The binder covers a largely helical surface of its target, a Tsi6 domain-containing protein from Enterobacter. Nonpolar and aromatic side chains lie across this surface, interspersed with acidic and basic ones. The binder is a 92-residue minibinder that meets it with two helices. Every structure and every effect on binding described here is computed rather than measured.

Target sequence: MDYIERALRLAQKRYAELNGKHPRAPILHIYDEIVQQLRILKKSVIKNKADKSVLKRMTFGLYAVREFENSDELFFERLTDAWYIVDQRLRGVKVKLPHEVDPDYVQKQCVLAEKYPDEF

Starting binder sequence: SNFEDLSPVAKEIVIKADELAAEFDEAKGKAMDKGDIALYRRYLRLKNDLVIAAGNGLETIKNGGDEAAALATFLEARAYTAAQLERVKREQ

A model of the two together, with the target as the first chain:
């Protein structure tokens, strides 16, 4: 599964869930901003564009840490996996994916799938 | 907003934030080179704490708030974050 696409789909799901329960919640705009940035990132990868100024303005890694690390473990994981790709592109290095560098990645995903069976 | 249009206090916040952020970027880069995702996330957290603190100070100044208090609050957060960076680096 594409790391950017997985993060985008979960962001859209979280927005829809919260909008259905609390349509006036202030955090809804954070989800919307995350969705917009992930769409831009996805388009950037498809077009193979190297415009660092667009990537430098992205903030969804900040939102992941500030808003979700302690409240939404799975969303935090998906956002920071996608942000790992953004950081490597900003560094100008060959992108290495989380499962390519972390030998425990698959096992960690299995643990998450047991905790969140409806999200896998 | 243009850096040259910032007050002297706001400029100091930007400069001090950028200096420390570069140290975090180097630390994150080394973690990425090792494939250490957990360490990468620790550095990401600390860098983002710095960015938030700088943003809060700049927003206070932009809204006409107490610039000396905004700088003092930012510098306190910056010092804490810098100490955490050095502690995490020593653990490695």
């Amino acid at each position: 599964m594409d790391y950017i696409e997985r993060a985008l789909r979960l962001a859209q799901k979280r927005y829809a869930e919260l909008n259905g329960k609390h349509p006036r919640a202030p955090i809804l705009h954070i989800y919307d901003e995350i969705v917009q940035q992930l769409r831009i990132l996805k388009k950037s990868v498809i077009k193979n564009k190297a415009d660092k100024s667009v990537l430098k303005r992205m903030t969804f890694g900040l939102y992941a840490v500030r808003e979700f690390e302690n409240s939404d473990e799975l969303f935090f994981e998906r956002l920071t996996d996608a942000w790992y790709i953004v950081d490597q592109r900003l560094r100008g290095v060959k992108v290495k994916l989380p499962h390519e560098v972390d030998p425990d990645y698959v096992q960690k995903q299995c643990v998450l799938a047991e905790k969140y069976p409806d999200e896998f | 907003s243009n850096f040259e249009d910032l007050s002297p206090v706001a400029k100091e916040i930007v400069i001090k934030a950028d200096e420390l952020a570069a140290e975090f970027d180097e630390a994150k880069g080394k973690a990425m080179d090792k494939g250490d995702i957990a360490l990468y996330r620790r550095y990401l957290r600390l860098k983002n704490d710095l960015v938030i603190a700088a943003g809060n100070g700049l927003e206070t100044i932009k809204n006409g708030g107490d610039e000396a208090a905004a700088l003092a609050t930012f510098l306190e957060a910056r010092a804490y974050t810098a100490a955490q960076l050095e502690r995490v680096k020593r653990e490695q």

In the starting design, binder helix 1 lies against target Tyr84, Asp87 and Arg91. Helix 2 runs from target Val101 and Tyr84, past Trp83 and the acidic Asp81 and Glu77, to Leu62, Val65 and Arg66. Each candidate is built on the best design so far and compared with it, and its mutations are carried forward only if it ranks higher.

Candidate 1 changes Arg41 to Tyr and Leu44 to Tyr in binder helix 2. Arg41 forms salt bridges with target Glu77 and Asp81, hydrogen-bonds to Thr80 and touches Phe76, while binder Leu44 rests on target Val65 and Trp83. The prediction for this pair is that binding is sharply down. The candidate cannot be placed reliably on the target, so its contacts are unknown. Losing the salt bridges is a plausible cost, but the two mutations cannot be separated.

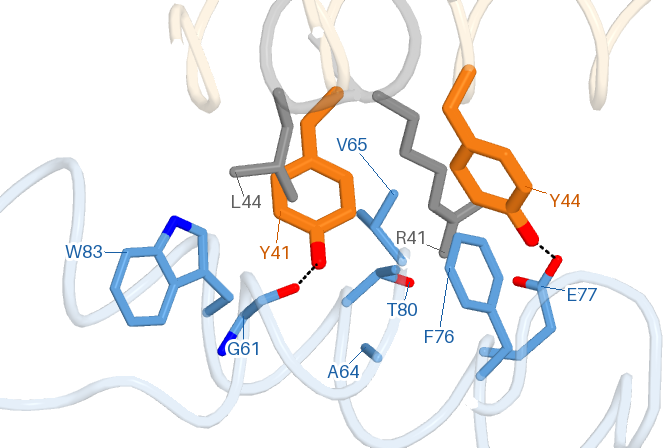
Binder Arg41 to Tyr and Leu44 to Tyr near target Val65, Glu77 and Trp83, with old side chains gray, new ones orange and target residues blue. Here and below, any dashes link polar atoms that lie close in one sampled model; a bond that most other predictions lack is treated as absent in the text.

Candidate 2 changes Tyr40 to Phe and Asn48 to Phe, also in helix 2. Tyr40 lies against target Tyr84 and Asp87, hydrogen-bonding to the latter, and Asn48 touches target Leu62. Following these mutations, the binder is predicted to bind about as strongly as before. Phe40 adds target Trp83 but lacks the hydrogen bond. Phe48 spreads over target Gly61, Leu62, Val65 and Trp83, while binder Leu44 loses Val65. Gains and losses may cancel.

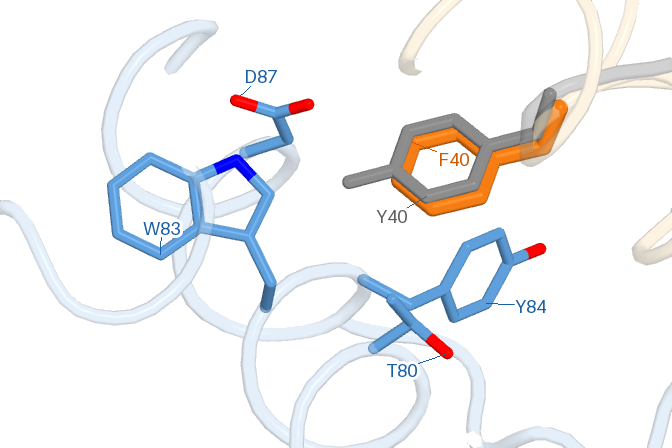
Binder Tyr40 to Phe beside target Trp83, Tyr84 and Asp87.

Candidate 3 changes only Tyr40 to Trp, at the same contact with target Tyr84 and Asp87. After this mutation, the binder is expected to bind tighter, and Trp40 is carried forward. The indole keeps both contacts and the Asp87 hydrogen bond and also reaches target Thr80 and Trp83. Elsewhere, binder Glu26 gains a salt bridge with target Arg91. In this background, a broader ring that still donates a hydrogen bond probably helps.

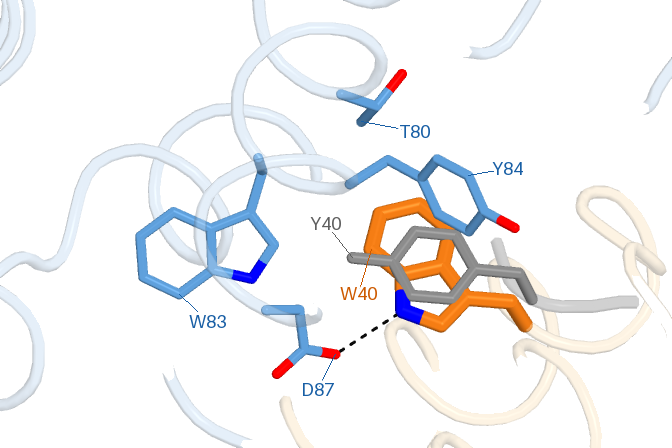
Binder Tyr40 to Trp among target Thr80, Trp83, Tyr84 and Asp87.

Candidate 4 changes Asn48 to Ile, where the asparagine now touches target Leu62 and Val65. The mutation amounts to a predicted upgrade to binding and is kept. Ile48 has the same partners, and the bridge from binder Glu26 to target Arg91 is lost. A hydrocarbon side chain plausibly suits these two nonpolar residues better than an amide does.

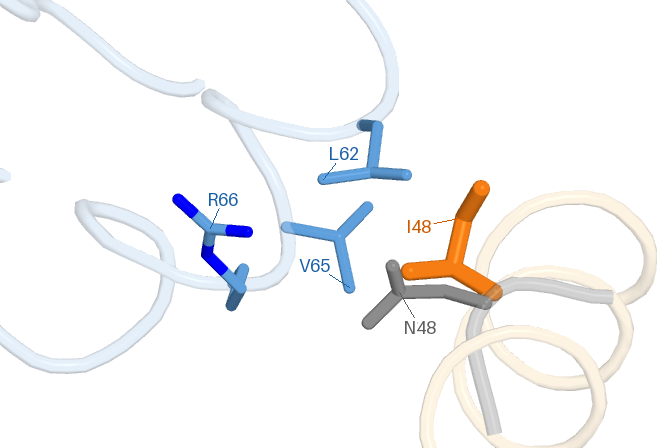
Binder Asn48 to Ile beside target Leu62, Val65 and Arg66.

Candidate 5 changes Met32 to Tyr in helix 1, where the methionine now nestles against target Asp87, Gln88 and Arg91. The computed effect on binding is strongly detrimental. Tyr32 retains target Gln88 but trades Asp87 and Arg91 for Tyr84 and Lys96, hydrogen-bonding to the Lys96 backbone. The rigid ring may be unable to follow the surface that a flexible methionine fits.

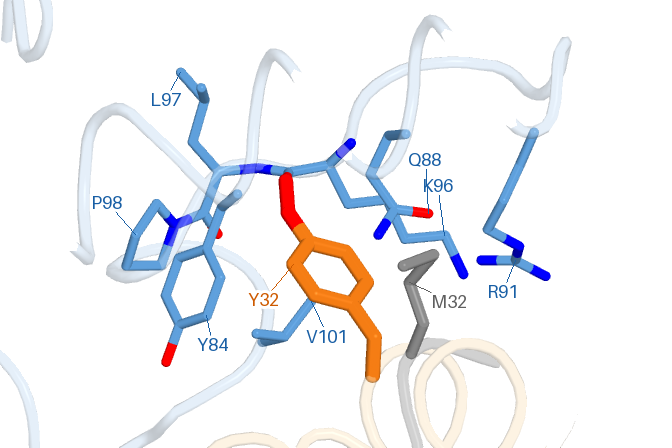
Binder Met32 to Tyr near target Tyr84, Gln88, Arg91 and Lys96.

Candidate 6 changes Ile37 to Tyr near the start of helix 2, where the isoleucine contacts target Tyr84, Pro98 and Val101. Here the prediction is that binding is up, and Tyr37 joins Trp40 and Ile48 in the best design so far. The tyrosine lies against target Asp81, Tyr84, Pro98 and Asp102 and hydrogen-bonds to Asp81, while the salt bridge of binder Glu26 returns. A ring tipped with a hydroxyl seems well matched to this partly nonpolar, partly acidic patch.

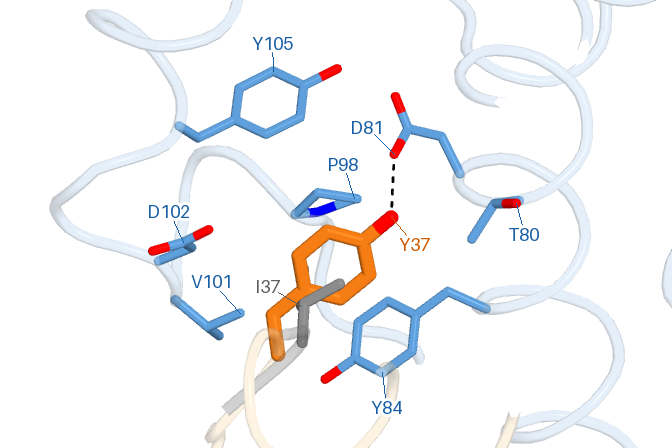
Binder Ile37 to Tyr among target Asp81, Tyr84, Pro98, Val101 and Asp102.

Candidate 7 changes Ile48 to Arg, replacing the side chain that covers target Leu62 and Val65. Following this mutation, the binder is predicted to bind much more weakly. Arg48 touches Val65 and hydrogen-bonds to its backbone but leaves Leu62, and neighboring binder contacts shift. Bringing a charge to this nonpolar patch probably costs more than the hydrogen bond returns.

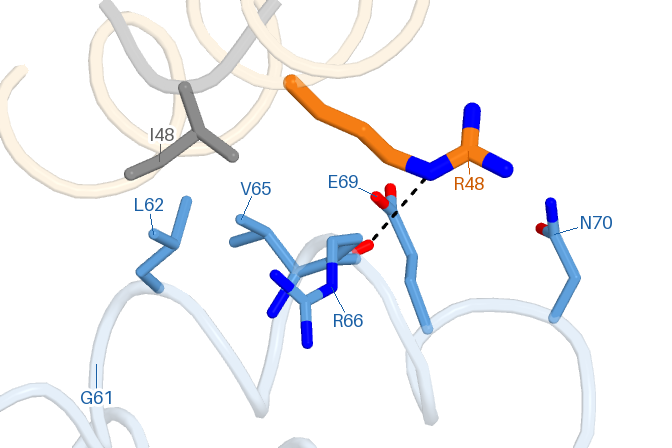
Binder Ile48 to Arg near target Leu62, Val65, Arg66 and Glu69.

Candidate 8 changes Ile52 to Val, one turn farther along helix 2, where the isoleucine touches target Arg66. After this mutation, the binder is expected to bind about as before, so Ile52 stays. Valine still reaches Arg66, which suggests that the extra carbon adds little.

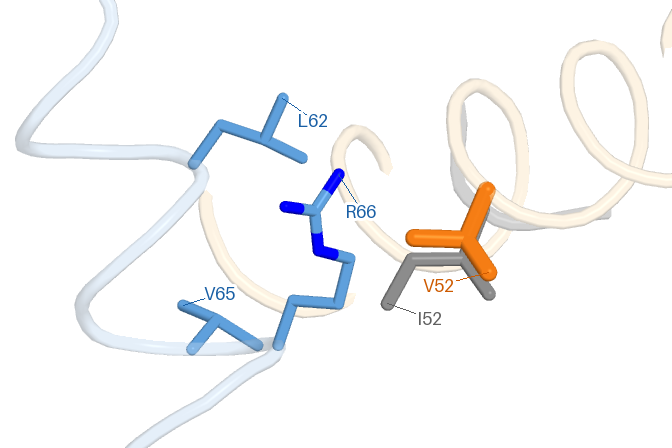
Binder Ile52 to Val beside target Leu62, Val65 and Arg66.

Candidate 9 changes Glu26 to Ile in helix 1, where the glutamate pairs with target Arg91. This reads as a neutral mutation for predicted binding and is not kept. Ile26 makes no lasting contact with the target, while binder Ile52 picks up target Leu62. The salt bridge appears dispensable, perhaps because binder Asp33 also pairs with Arg91.

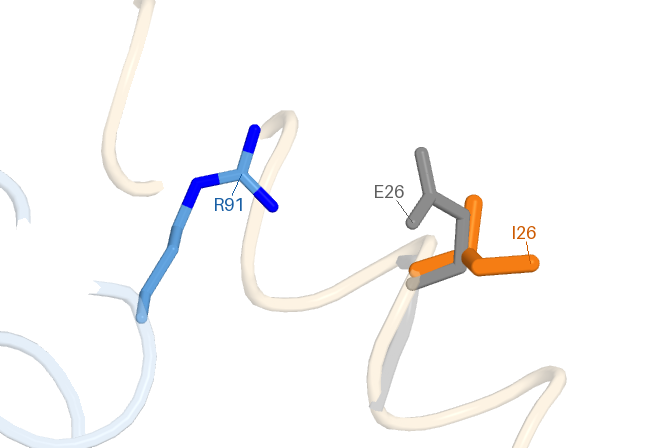
Binder Glu26 to Ile with target Arg91.

Candidate 10 returns Trp40 to Tyr. The tryptophan covers target Thr80, Trp83, Tyr84 and Asp87 and hydrogen-bonds to Asp87. The modelled effect on binding is neutral, and Trp40 stays. Tyr40 keeps Tyr84, Asp87 and the hydrogen bond but gives up Thr80 and Trp83. The earlier advantage of tryptophan may matter less with binder Tyr37 and Ile48 present, though the contacts do not show why.

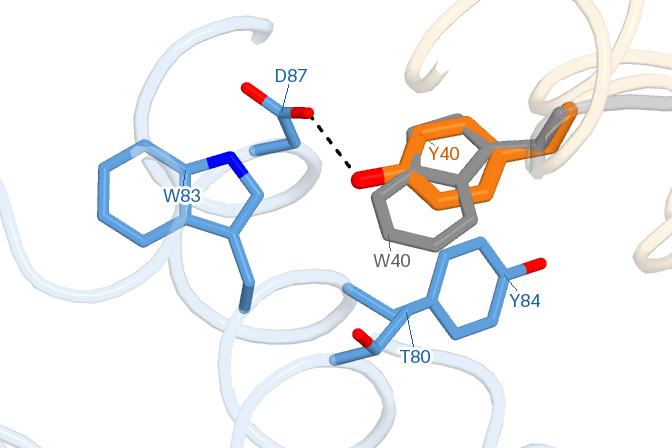
Binder Trp40 to Tyr among target Thr80, Trp83, Tyr84 and Asp87.

Candidate 11 changes Tyr37 to Glu and Ile52 to Leu. Tyr37 hydrogen-bonds to target Asp81 and touches Tyr84, Pro98 and Asp102, while binder Ile52 meets target Arg66. The prediction has binding steeply down. Leu52 keeps its contact, and Glu37 still touches target Tyr84 and Pro98 but brings a negative charge close to Asp81 and Asp102. Repulsion is the likely explanation, although neither mutation is tested alone.

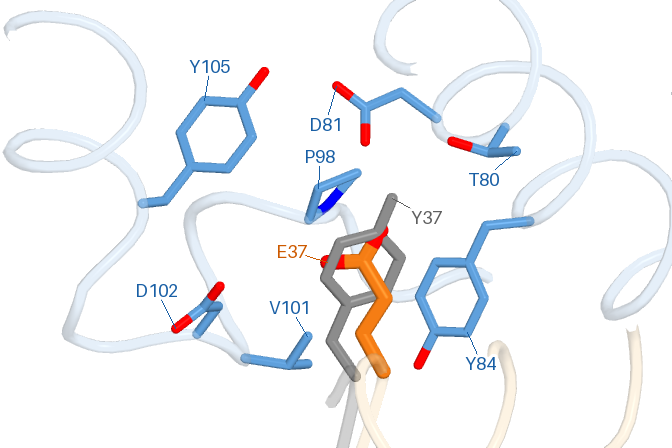
Binder Tyr37 to Glu near target Asp81, Tyr84, Pro98 and Asp102.

Candidate 12 changes Gly29 to Trp and Tyr37 to Lys. Gly29, in helix 1, makes a backbone hydrogen bond with target Arg91, and Tyr37 occupies the patch around target Asp81. Following these mutations, the binder is predicted to bind more weakly. Trp29 keeps the backbone bond, leans on target Arg91 and hydrogen-bonds to Asp87, while Lys37 forms a salt bridge with target Asp81 but misses Asp102. Binder Glu26 and Met32 both lose target Arg91. Crowding there, loss of the tyrosine ring or both could be responsible.

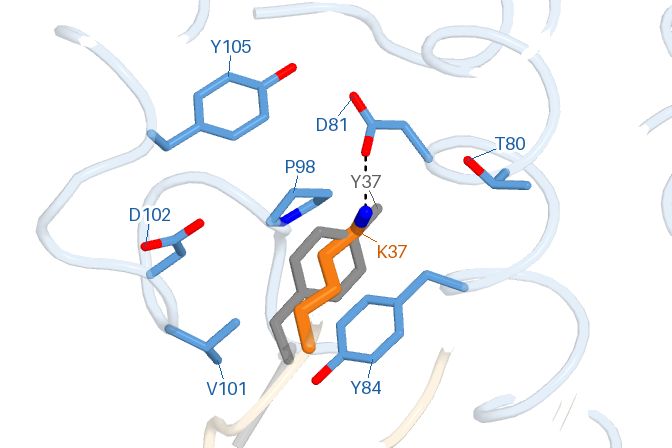
Binder Tyr37 to Lys near target Asp81, Tyr84, Pro98 and Asp102.

Candidate 13 changes Met32 to Arg, at the contact with target Asp87, Gln88 and Arg91. After this mutation, the binder is expected to bind far more loosely. Arg32 forms a salt bridge with Asp87 but sits close to the equally positive Arg91, which loses its bridges to binder Glu26 and Asp33. Disturbing this charge network probably outweighs the new pairing.

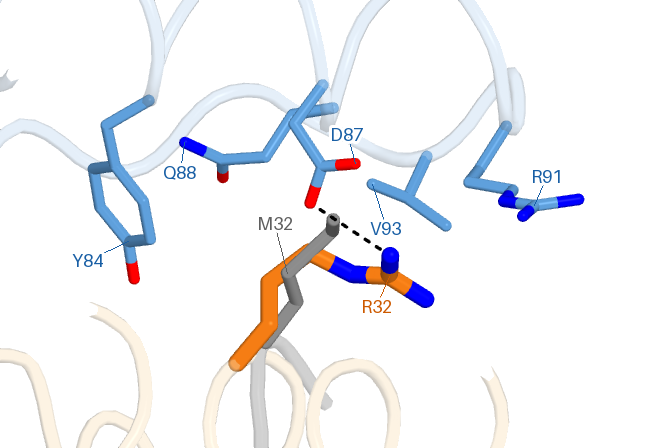
Binder Met32 to Arg among target Tyr84, Asp87, Gln88 and Arg91.

Candidate 14 changes Lys28 to Tyr in helix 1, where the lysine forms a salt bridge with target Asp87. The mutation amounts to a large downgrade in predicted binding. Tyr28 rests on target Arg91 instead, and binder Glu26 loses its bridge to that residue. The ring contact apparently cannot replace a positive charge beside Asp87.

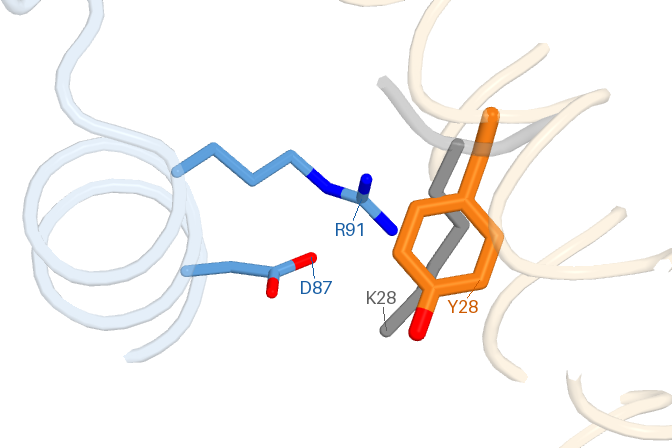
Binder Lys28 to Tyr beside target Asp87 and Arg91.

Candidate 15 changes Ile52 to Met, at the contact with target Arg66. The prediction is that binding is flat, so Ile52 remains. Methionine reaches target Leu62 as well as Arg66 without evident benefit, which suggests a position tolerant of different nonpolar shapes.

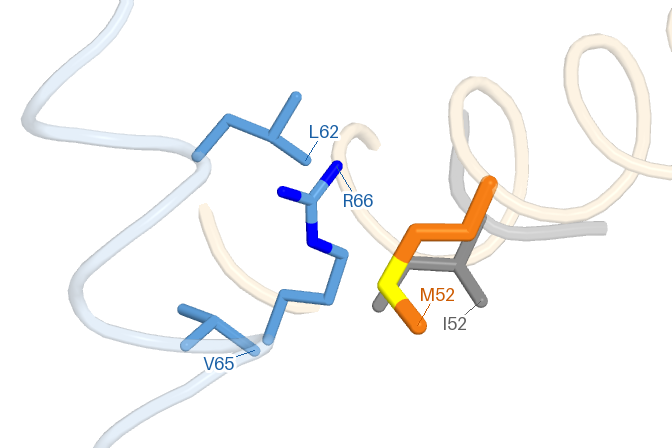
Binder Ile52 to Met beside target Leu62, Val65 and Arg66.

Candidate 16 changes Val51 to Ala in helix 2, where the valine only grazes target Leu62. Following this mutation, the binder is predicted to bind about as strongly as before, and Val51 stays. Alanine has no persistent target contact, and there was probably little to lose.

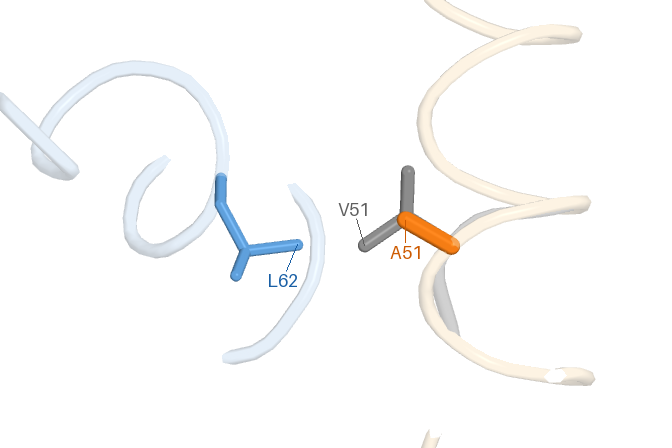
Binder Val51 to Ala with target Leu62.

Candidate 17 changes Leu44 to Phe and Ile48 to Asn. Leu44 touches target Trp83, and Ile48 covers target Leu62 and Val65. With both mutations in place, the binder is predicted to bind more strongly, and both are carried forward. Phe44 spans target Gly61, Val65, Thr80 and Trp83, while Asn48 keeps the partners of the isoleucine. Binder Ile52 gains target Leu62 and Val65, and binder Arg45 moves from target Val65 to Phe76. The ring may fill this region well enough to make isoleucine at 48 unnecessary, but the gain can only be assigned to the pair.

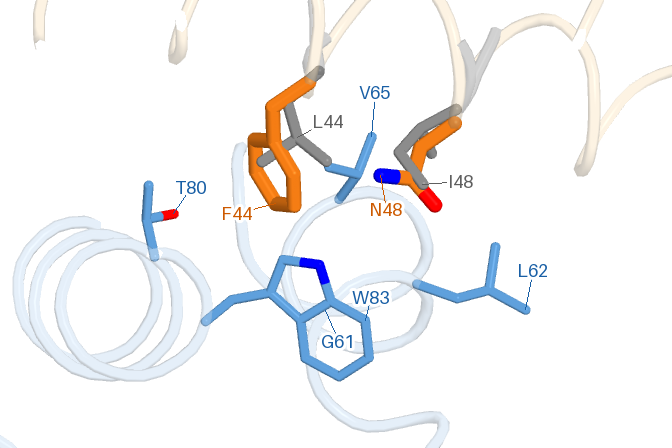
Binder Leu44 to Phe and Ile48 to Asn among target Gly61, Leu62, Val65, Thr80 and Trp83.

Candidate 18 changes Met32 to Arg and Tyr37 to Asn. Met32 contacts target Asp87, Gln88 and Arg91, and Tyr37 contacts target Asp81, Tyr84, Pro98 and Asp102. After these mutations, the binder is expected to bind far more loosely. The modelled complex is too uncertain for its contacts to explain why. Arg32 is already unfavorable alone, and the share of Asn37 is unknown.

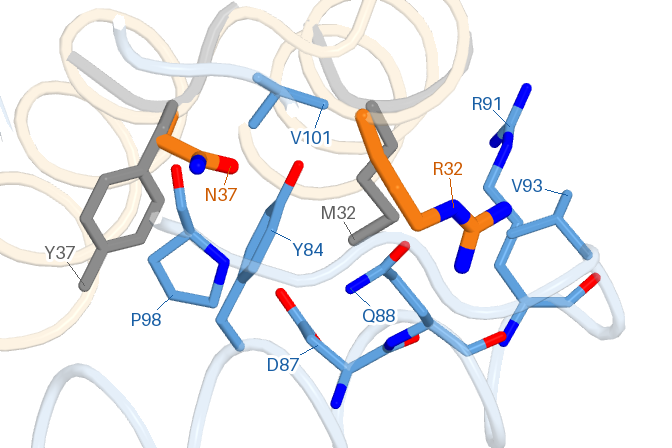
Binder Met32 to Arg and Tyr37 to Asn, laid onto the earlier design's pose, near target Tyr84, Asp87, Arg91 and Pro98.

The best design overall is candidate 17, which differs from the start by Ile37 to Tyr, Tyr40 to Trp and Leu44 to Phe. Its predicted binding is far better than that of the starting design, and its interface is modelled with confidence.

Final binder sequence: SNFEDLSPVAKEIVIKADELAAEFDEAKGKAMDKGDYALWRRYFRLKNDLVIAAGNGLETIKNGGDEAAALATFLEARAYTAAQLERVKREQ

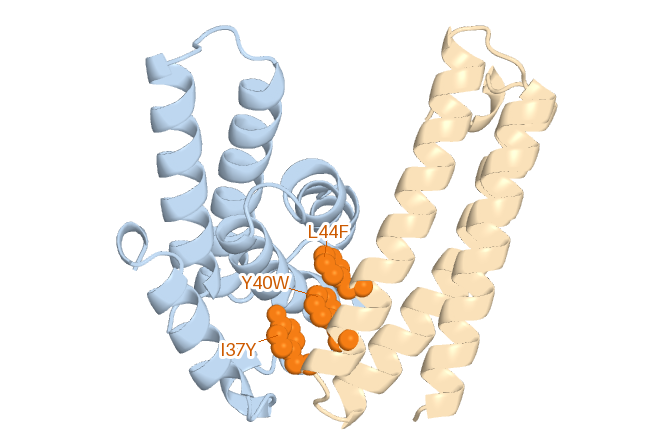
The whole final complex, with the target pale blue, the binder pale orange and side chains that differ from the start as orange spheres.

On this target, the predictions favor a row of aromatic side chains along binder helix 2. Position 37 does best with tyrosine, which covers target Tyr84 and Pro98 and hydrogen-bonds to Asp81. Position 40 suits a ring that donates a hydrogen bond to target Asp87, with tryptophan ahead of tyrosine in one background and level in another. Phe44, paired with Asn48, covers the area around target Val65 and Trp83, whereas with binder Leu44, isoleucine is preferred at 48. On helix 1, the predictions favor a positive Lys28 facing target Asp87 and a flexible, uncharged Met32. The best design also retains salt bridges from binder Asp33 to target Arg91, Arg41 to target Glu77 and Asp81, and Arg45 to target Glu69, although none of these binder residues is varied alone.

Binder positions 26, 51 and 52 tolerate the single mutations tried. The predictions argue against arginine at 32 or 48 and tyrosine at 28 or 32. Less directly, because the evidence comes from paired mutations, they also argue against a charge at 37, especially a negative one beside target Asp81 and Asp102, and against tyrosines at 41 and 44 together.